# Reading a minibinder's interface with YodP, edit by edit

The target is the bacterial N-acetyltransferase YodP.

Target sequence: MTTDRIESFGNSTIQHGKHSDRVYLMSLARNDLPELLPYLEELADERGYSKIFAKVPDDREELFRRRGYQPEATVPDFYRGEVDVHFMGKFLSPERRRETRPQRVTEVLELSREKSAAPEELSLPPGYGYRALGPEDCEAMAAVYRVVFATYPFPIHDPAYLRTTMASHIRYHGIFAAGELVAIASAELDLAGRNAEMTDFATLPEQRGRGLANYLLARLERAAAQEGIVTAFTIARAYSFGMNITFAKSGYRFGGTLTRNTQISGELESMNVWYKSLVE

Starting minibinder sequence: MSKELKEALQKLMIMVNKIKEGDEKGIEELFTAIKKVIKEFPDPELTEALNESMEVLKEKGLEEGRQYLSYIILSKLSPPSLFSGFGFYNQDND

Co-folded model of the target and the binder:
């Protein structure tokens, strides 16, 4: 059971709750500064959260640093290809900032770097087909997500949710085998900011290890670039090999690790940020 | 999206965030407001999602229903980077 809330402060958007034991400044409206900063800190203190996590444009980084935030990851040229973003954390307990699996984080990053030196060809196995997904696919999409994501903080298992996000800002792409949808990935577009998060990669268990995720990522990059996106990024579980290797193989660069940022299956996990410029 | 729809969705967000467990009147008022949005702002995908949010509130309770409705509203109102920081969505495919 989640107790998370999504709230506004002025024109800024905040998510907070006990699920990840954090305040997350999801979207900063610059005119809400400086008043937003003590508000976030008072909220975290009142609820006993152990981290404040914030997506901060470079021109406001100093203000956050002076209040004890530290950049954990950086994506260059994030906003309109011009302004960097800093993924910043303020740790409110010493236990929260201590990485519990430091050897695993290193191991995943080292293998990802090794794999990026030997890029793969991007072709589908015989009998597989790719296409962008539409509203008529949302029931099949939900079924795939239900198999792959047993739990999820968004209603990704619900075709109605998938249709409304598809009609708005999320582009879903899929791979079919023998007429059945077997793999999905999405790009969450910020057209005004010209950046996109490549995310929600789901491959049915028996279809894994075939390069499907890398193929989908390449297609999403092309589609996003055609819509004017210049910067792509992802936030991947730091303790998991698959997605980190997928992005490294596709030419993404490592932007940093968000320490114990997100609860997954009852435990706080660290997340790796990967990024890529989509302009040649 | 019209200014009127944006304001209506923001009001729904405020309403659902104020409801406490056992507040049957608050739930009823929220459903009335949701139905008003559906009638005043024809949008097949949003209508489907708003109807589903009411079913989640009925079948799965206040906390799950609040979460569902909040995400539907936010997907319409907020910048597309709404989902950043929930990166565990990337399934391990090794």
């Amino acid at each position: 059971m989640t107790t998370d809330r999504i709230e506004s402060f002025g024109n800024s958007t905040i998510q907070h709750g006990k699920h990840s034991d954090r305040v997350y400044l999801m979207s900063l409206a610059r005119n809400d500064l400086p008043e937003l900063l003590p508000y976030l800190e008072e909220l975290a203190d009142e609820r006993g959260y152990s981290k404040i996590f914030a997506k901060v444009p470079d021109d406001r980084e100093e203000l956050f640093r002076r209040r004890g935030y530290q950049p954990e990851a950086t994506v260059p040229d994030f906003y309109r290809g011009e302004v960097d973003v800093h993924f910043m954390g303020k740790f409110l307990s010493p236990e929260r900032r201590r990485e519990t699996r430091p050897q695993r984080v290193t191991e995943v990053l080292e293998l990802s770097r090794e794999k990026s030196a030997a890029p793969e060809e991007l072709s589908l196995p015989p009998g597989y087909g790719y296409r962008a997904l539409g509203p008529e696919d949302c029931e099949a999409m939900a079924a795939v997500y239900r198999v792959v994501f047993a739990t999820y903080p968004f209603p990704i298992h619900d075709p109605a949710y998938l249709r409304t996000t598809m009609a708005s800002h999320i582009r879903y792409h899929g791979i079919f085998a023998a007429g059945e949808l077997v793999a999905i990935a999405s790009a969450e577009l910020d057209l005004a900011g010209r950046n996109a998060e490549m995310t929600d990669f789901a491959t049915l268990p028996e279809q894994r290890g075939r390069g499907l995720a890398n193929y989908l990522l390449a297609r999403l990059e092309r589609a996003a670039a055609q819509e004017g996106i210049v910067t792509a990024f992802t936030i991947a579980r730091a303790y998991s090999f698959g997605m980190n290797i997928t992005f490294a193989k596709s030419g993404y660069r490592f932007g940093g690790t968000l320490t114990r940022n997100t609860q997954i299956s009852g435990e706080l996990e660290s997340m790796n940020v990967w990024y890529k410029s989509l302009v040649e | 999206m019209s200014k009127e729809l944006k304001e209506a969705l923001q009001k729904l967000m405020i309403m659902v965030n104020k409801i406490k467990e056992g507040d049957e009147k608050g739930i009823e008022e929220l459903f009335t407001a949701i139905k008003k949005v559906i009638k005043e702002f024809p949008d097949p995908e949003l209508t489907e999602a708003l109807n589903e949010s009411m079913e989640v509130l009925k079948e799965k309770g206040l906390e799950e229903g609040r979460q569902y409705l909040s995400y539907i509203i936010l997907s319409k109102l907020s910048p597309p980077s709404l989902f950043s920081g929930f990166g565990f969505y990337n399934q391990d495919n090794d």

Every structure and outcome here is a computational prediction, not a laboratory measurement.

## The binder's tail and helix 4

The first step pairs E63Q with N93T. In the binder, E63 on helix 4 rests against target M1, while N93 in the tail loop only grazes target T203, R208 and G242. The variant is predicted to bind far worse and is dropped. The model cannot place it confidently, so contacts offer no explanation and neither edit can be blamed alone.

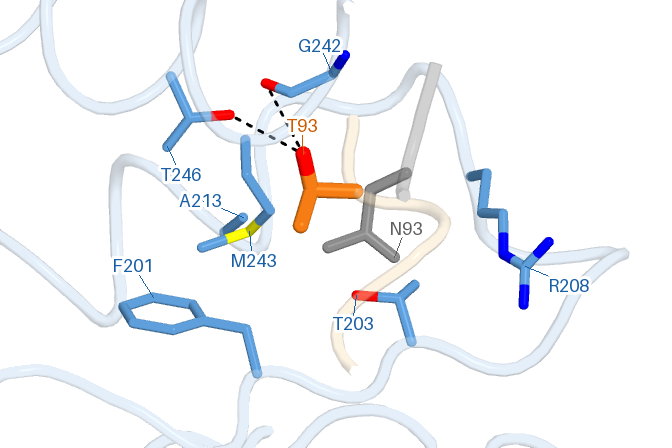
N93T near target T203, R208 and G242, with the old side chain gray, the new one orange and target residues blue. Here and below, any dashes link polar atoms that lie close in one sampled model; a bond that most other predictions lack is treated as absent in the text.

F88A removes a tail ring that lies against target P153, R237, T262 and I264. The computed verdict is essentially unchanged binding, and the starting design remains the current lead. The alanine touches target A236, and the ring seems dispensable in this setting.

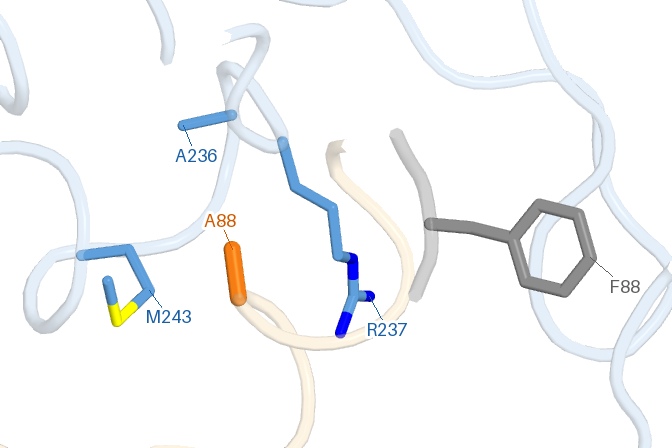
F88A near target A236, R237 and M243, with the old binder laid onto the new pose.

N93D puts a negative charge where asparagine skims target T203, R208 and G242. In the predictions it roughly matches the current lead, and it is not kept. The aspartate hydrogen-bonds to the backbone of target G242, perhaps gaining little over a bond to water.

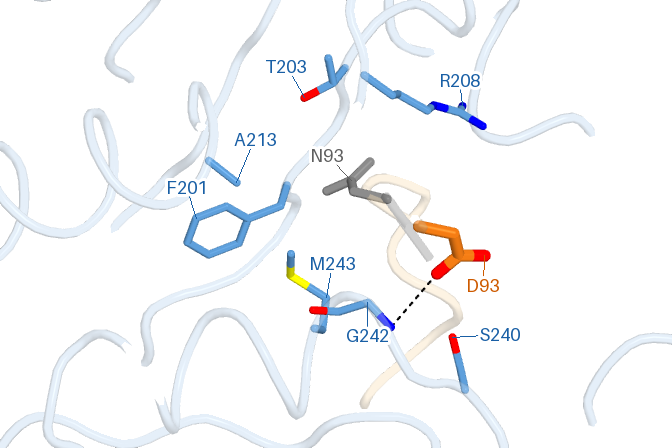
N93D beside target T203, R208 and G242.

Next comes G87N, at a tail glycine in faint contact with target I235, R237 and M271. The predicted call is reduced binding, so glycine stays. No reliable pose emerges. The loop may need a backbone bend that glycine adopts easily, but that is a guess.

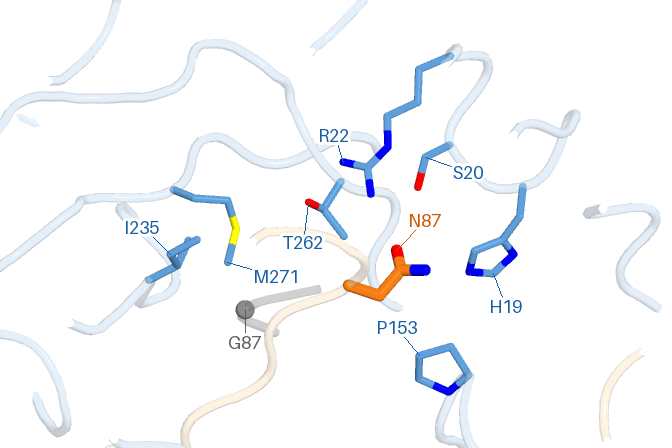
G87N laid onto the earlier design's pose, near target I235, T262 and M271.

## Helices 4 and 5, and the tip of the tail

S75I and F83K arrive together. S75, on helix 4, makes a backbone hydrogen bond to target S168, and F83, on helix 5, leans on target F154. Grafting the pair onto the current lead greatly improves its predicted grip, and both edits carry forward.

I75 nestles against target Y161, T164 and T165, whose ring and methyl groups suit a branched hydrophobic side chain. K83 keeps the contact with target F154 and adds a salt bridge to target D200, as lysine's long carbon chain and charged tip allow. Either edit, or both, could account for the gain.

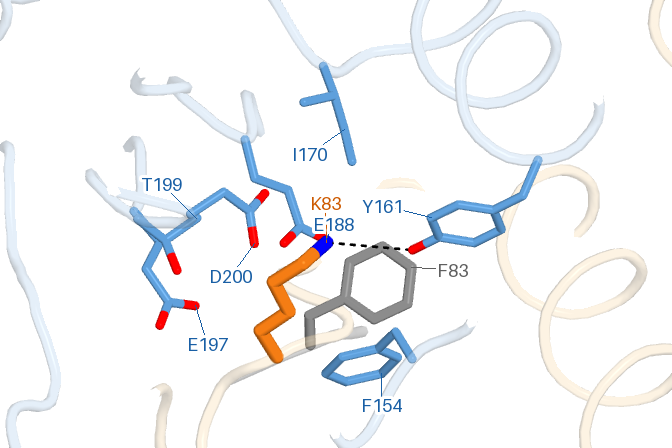
F83K among target F154, E188, E197 and D200.

I75N with K83Y replaces both the isoleucine on target Y161, T164 and T165 and the lysine on target F154 and D200. Taken together, the edits appear to strongly disfavor binding in the model, so I75 and K83 stay. The variant has no trustworthy pose. Giving up a hydrophobic side chain and a positive charge is a plausible cause, though their shares cannot be separated.

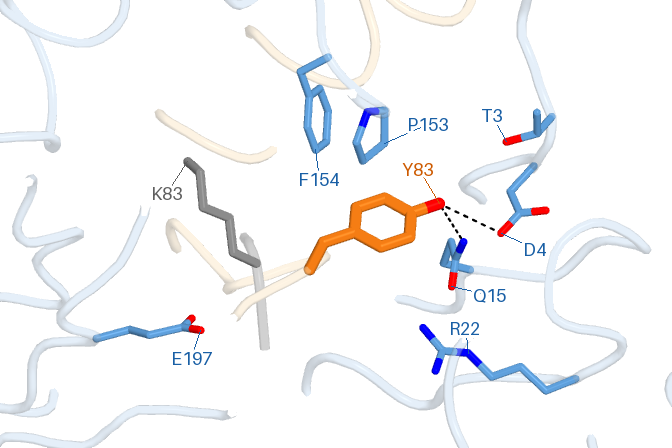
K83Y with target P153, F154 and E197.

D94F changes the binder's terminal residue, which brushes target G242. The variant is expected to bind far worse and is discarded. The new ring settles on target G242 and I245, while binder Y89 loses target I264 and binder N90 loses target F201. Accommodating the ring may pull the tail away from better contacts.

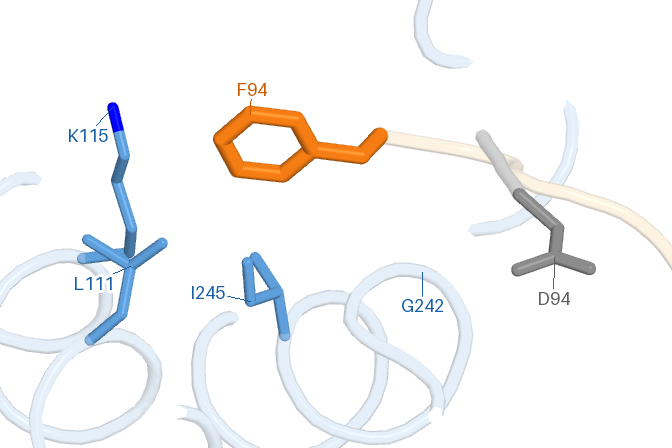
D94F near target G242 and I245, with the old binder laid onto the new pose.

L82H alters a helix 5 leucine that touches target F154 and hydrogen-bonds through its backbone to target E188. The verdict is sharply reduced predicted binding, and leucine stays. Histidine leaves F154, hydrogen-bonds to target N195 and the E188 backbone, and meets target A196, E197 and F233. Binder Y71 also loses target P153 and P155. The new polar contacts probably fail to repay the disturbed packing.

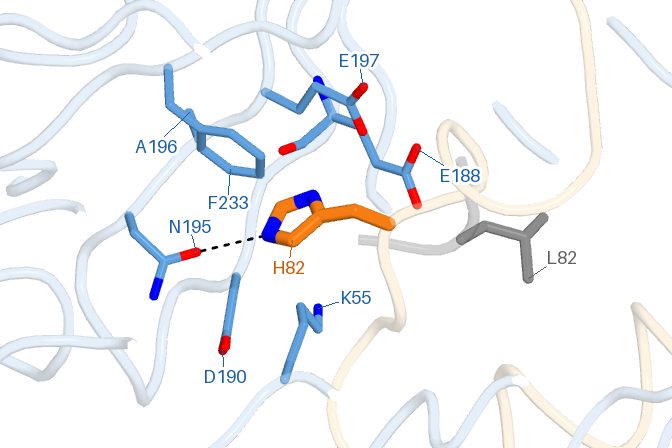
L82H among target E188, N195, E197 and F233.

## Helix 3 and the patch around target I6

E48V removes a helix 3 glutamate that sits against target A160 and forms a salt bridge with target R163. It falls far short of the current lead in the predictions and is set aside. Valine finds no stable target contact, and binder Y68 loses its hold on target D158. The salt bridge likely helps anchor this region, a job that a short, uncharged side chain cannot do.

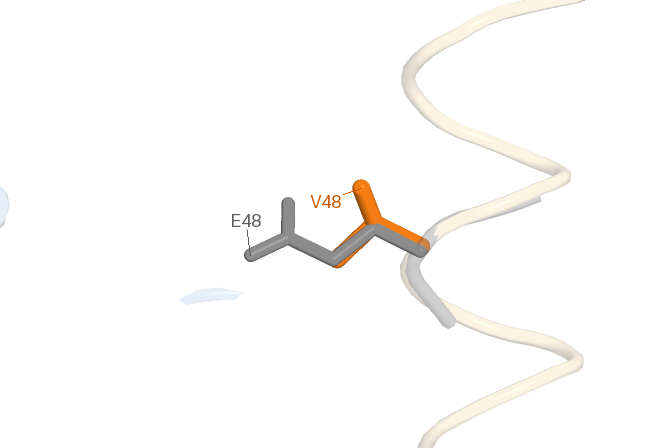
E48V with the old binder laid onto the new pose and no target residue close enough to draw.

One turn along, E52R reverses the charge of a glutamate that touches target A160 and lies near the negatively charged target D158. The predicted call is enhanced binding, making this the current lead. Arginine keeps the A160 contact and forms a salt bridge with D158, so the gain probably comes from turning repulsion into attraction.

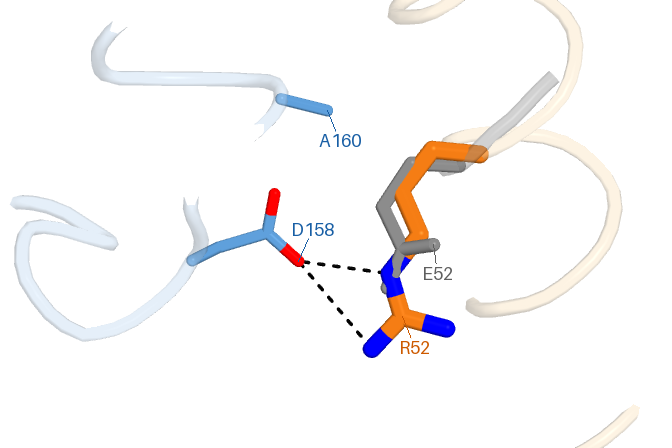
E52R beside target D158 and A160.

L74H changes a helix 4 leucine that rests on target I6 and M26. Adding it to the current lead greatly loosens the modelled grip, so leucine is retained. Histidine still reaches I6 but loses M26, and binder N17 and S70 both let go of target I6. A polar ring seems a poor match for this greasy patch.

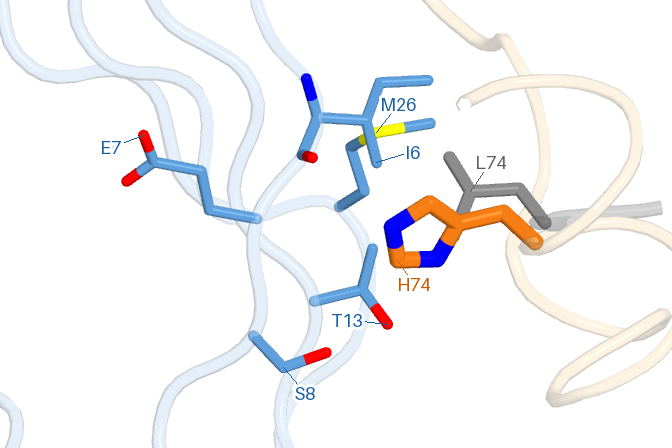
L74H near target I6, T13 and M26.

E45V shortens a helix 3 glutamate that lies along target R163 and A167 and makes a backbone hydrogen bond to target T164. On its own, the edit is predicted to favor binding, and it joins the current lead. Valine simply sits against T164. It may suit that threonine's methyl group, but the contacts do not clearly explain the gain.

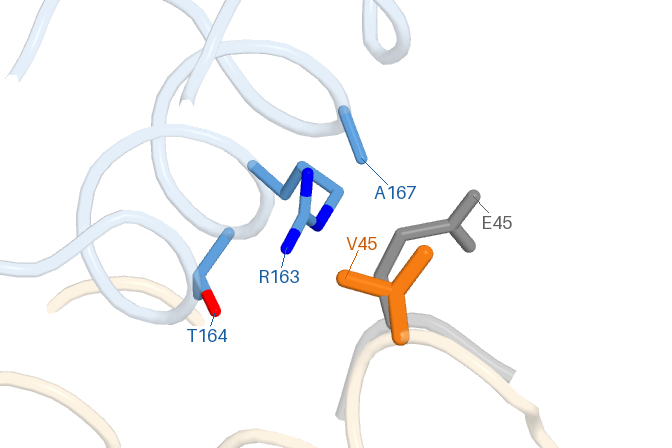
E45V beside target R163, T164 and A167.

M13Y replaces a helix 1 methionine that hardly reaches target I6. The variant shows no real gain or loss in predicted binding and is left behind. Tyrosine hydrogen-bonds to the I6 backbone while binder N17 loses its own bond there, which looks like an even trade.

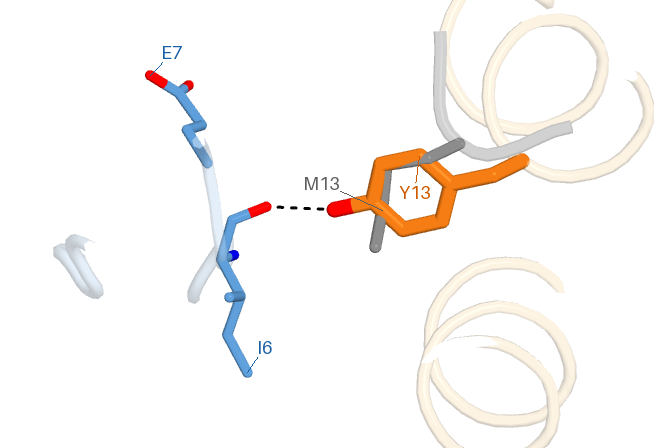
M13Y next to target I6 and E7.

## From helix 5 into the tail

S81K comes paired with F88W. In the current lead, S81 on helix 5 touches target M26, and F88 now lies among target Y152, T199, F201 and I235. The computed verdict is about the same binding, so neither edit is adopted. Lysine reaches target T13 and S27, and tryptophan meets target Y152, T199 and D200. Both positions seem tolerant, although opposing effects could be cancelling.

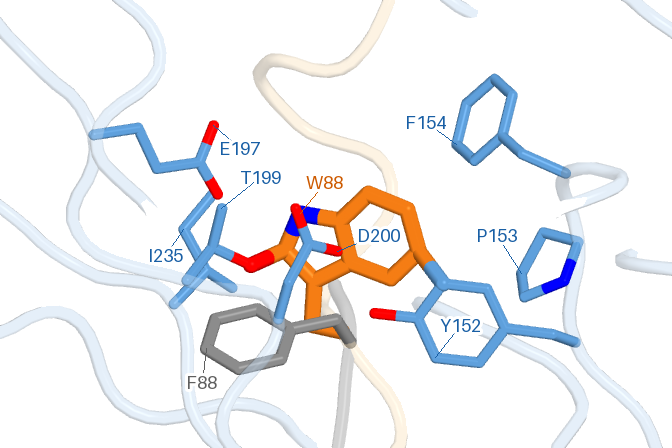
F88W among target Y152, T199 and D200.

S81A with F86Y trims the serine beside target M26 and adds a hydroxyl to a tail ring that contacts target Q15, Y24, P153 and F154. The pair is predicted to stand level with the current lead, which stays as it is. Alanine only grazes target M26 and S27. Tyrosine hydrogen-bonds to Q15 and keeps most of the ring's contacts, which may be why little changes.

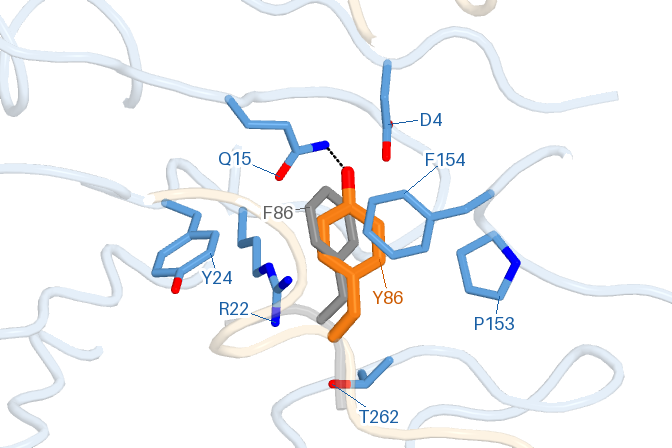
F86Y among target Q15, Y24, P153 and F154.

D94N neutralizes the terminal aspartate's side chain, which is in slight contact with target G242. The predicted call is no appreciable effect on binding, and the edit is not kept. Asparagine hydrogen-bonds to target T246 and the G242 backbone. This suggests that the trouble with D94F is the bulky hydrophobic ring more than the lost charge.

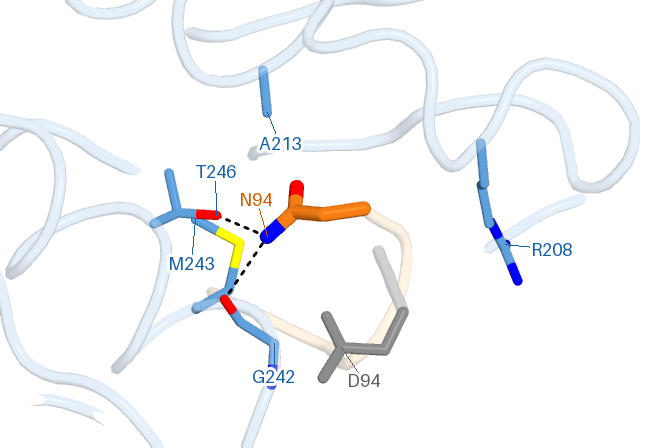
D94N near target G242 and T246, with the old binder laid onto the new pose.

## The whole interface

The best design of the series carries E45V, E52R, S75I and F83K. It has a confidently modelled interface and is predicted to bind far better than the start.

Final sequence: MSKELKEALQKLMIMVNKIKEGDEKGIEELFTAIKKVIKEFPDPVLTEALNRSMEVLKEKGLEEGRQYLSYIILIKLSPPSLKSGFGFYNQDND

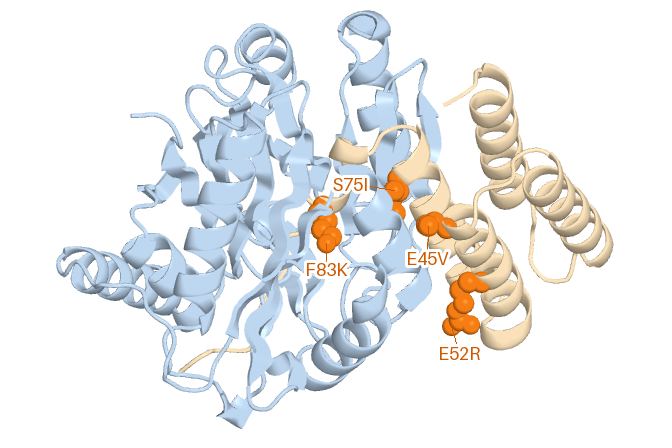
The final complex, with the target pale blue, the binder pale orange and side chains that differ from the start as orange spheres.

On binder helix 3, the predictions favor complementary charges: glutamate at 48 facing target R163, and arginine at 52 facing target D158. Position 45 does better with valine, beside target T164.

On helices 4 and 5, they favor aliphatic side chains: leucine at 74 against target M26, leucine at 82 against target F154, and isoleucine at 75 against target Y161, T164 and T165. Lysine at 83 supplies a positive charge for target D200, though the support for 75 and 83 applies only to the pair.

In the tail, they favor keeping glycine at 87 and a small polar residue at 94, while position 88 tolerates very different sizes. Extra hydrogen bonds from positions 13, 86, 93 and 94 bring no evident benefit. The predictions argue against histidine at 74 or 82, phenylalanine at 94, the E63Q and N93T combination, and giving up the salt bridge at 48.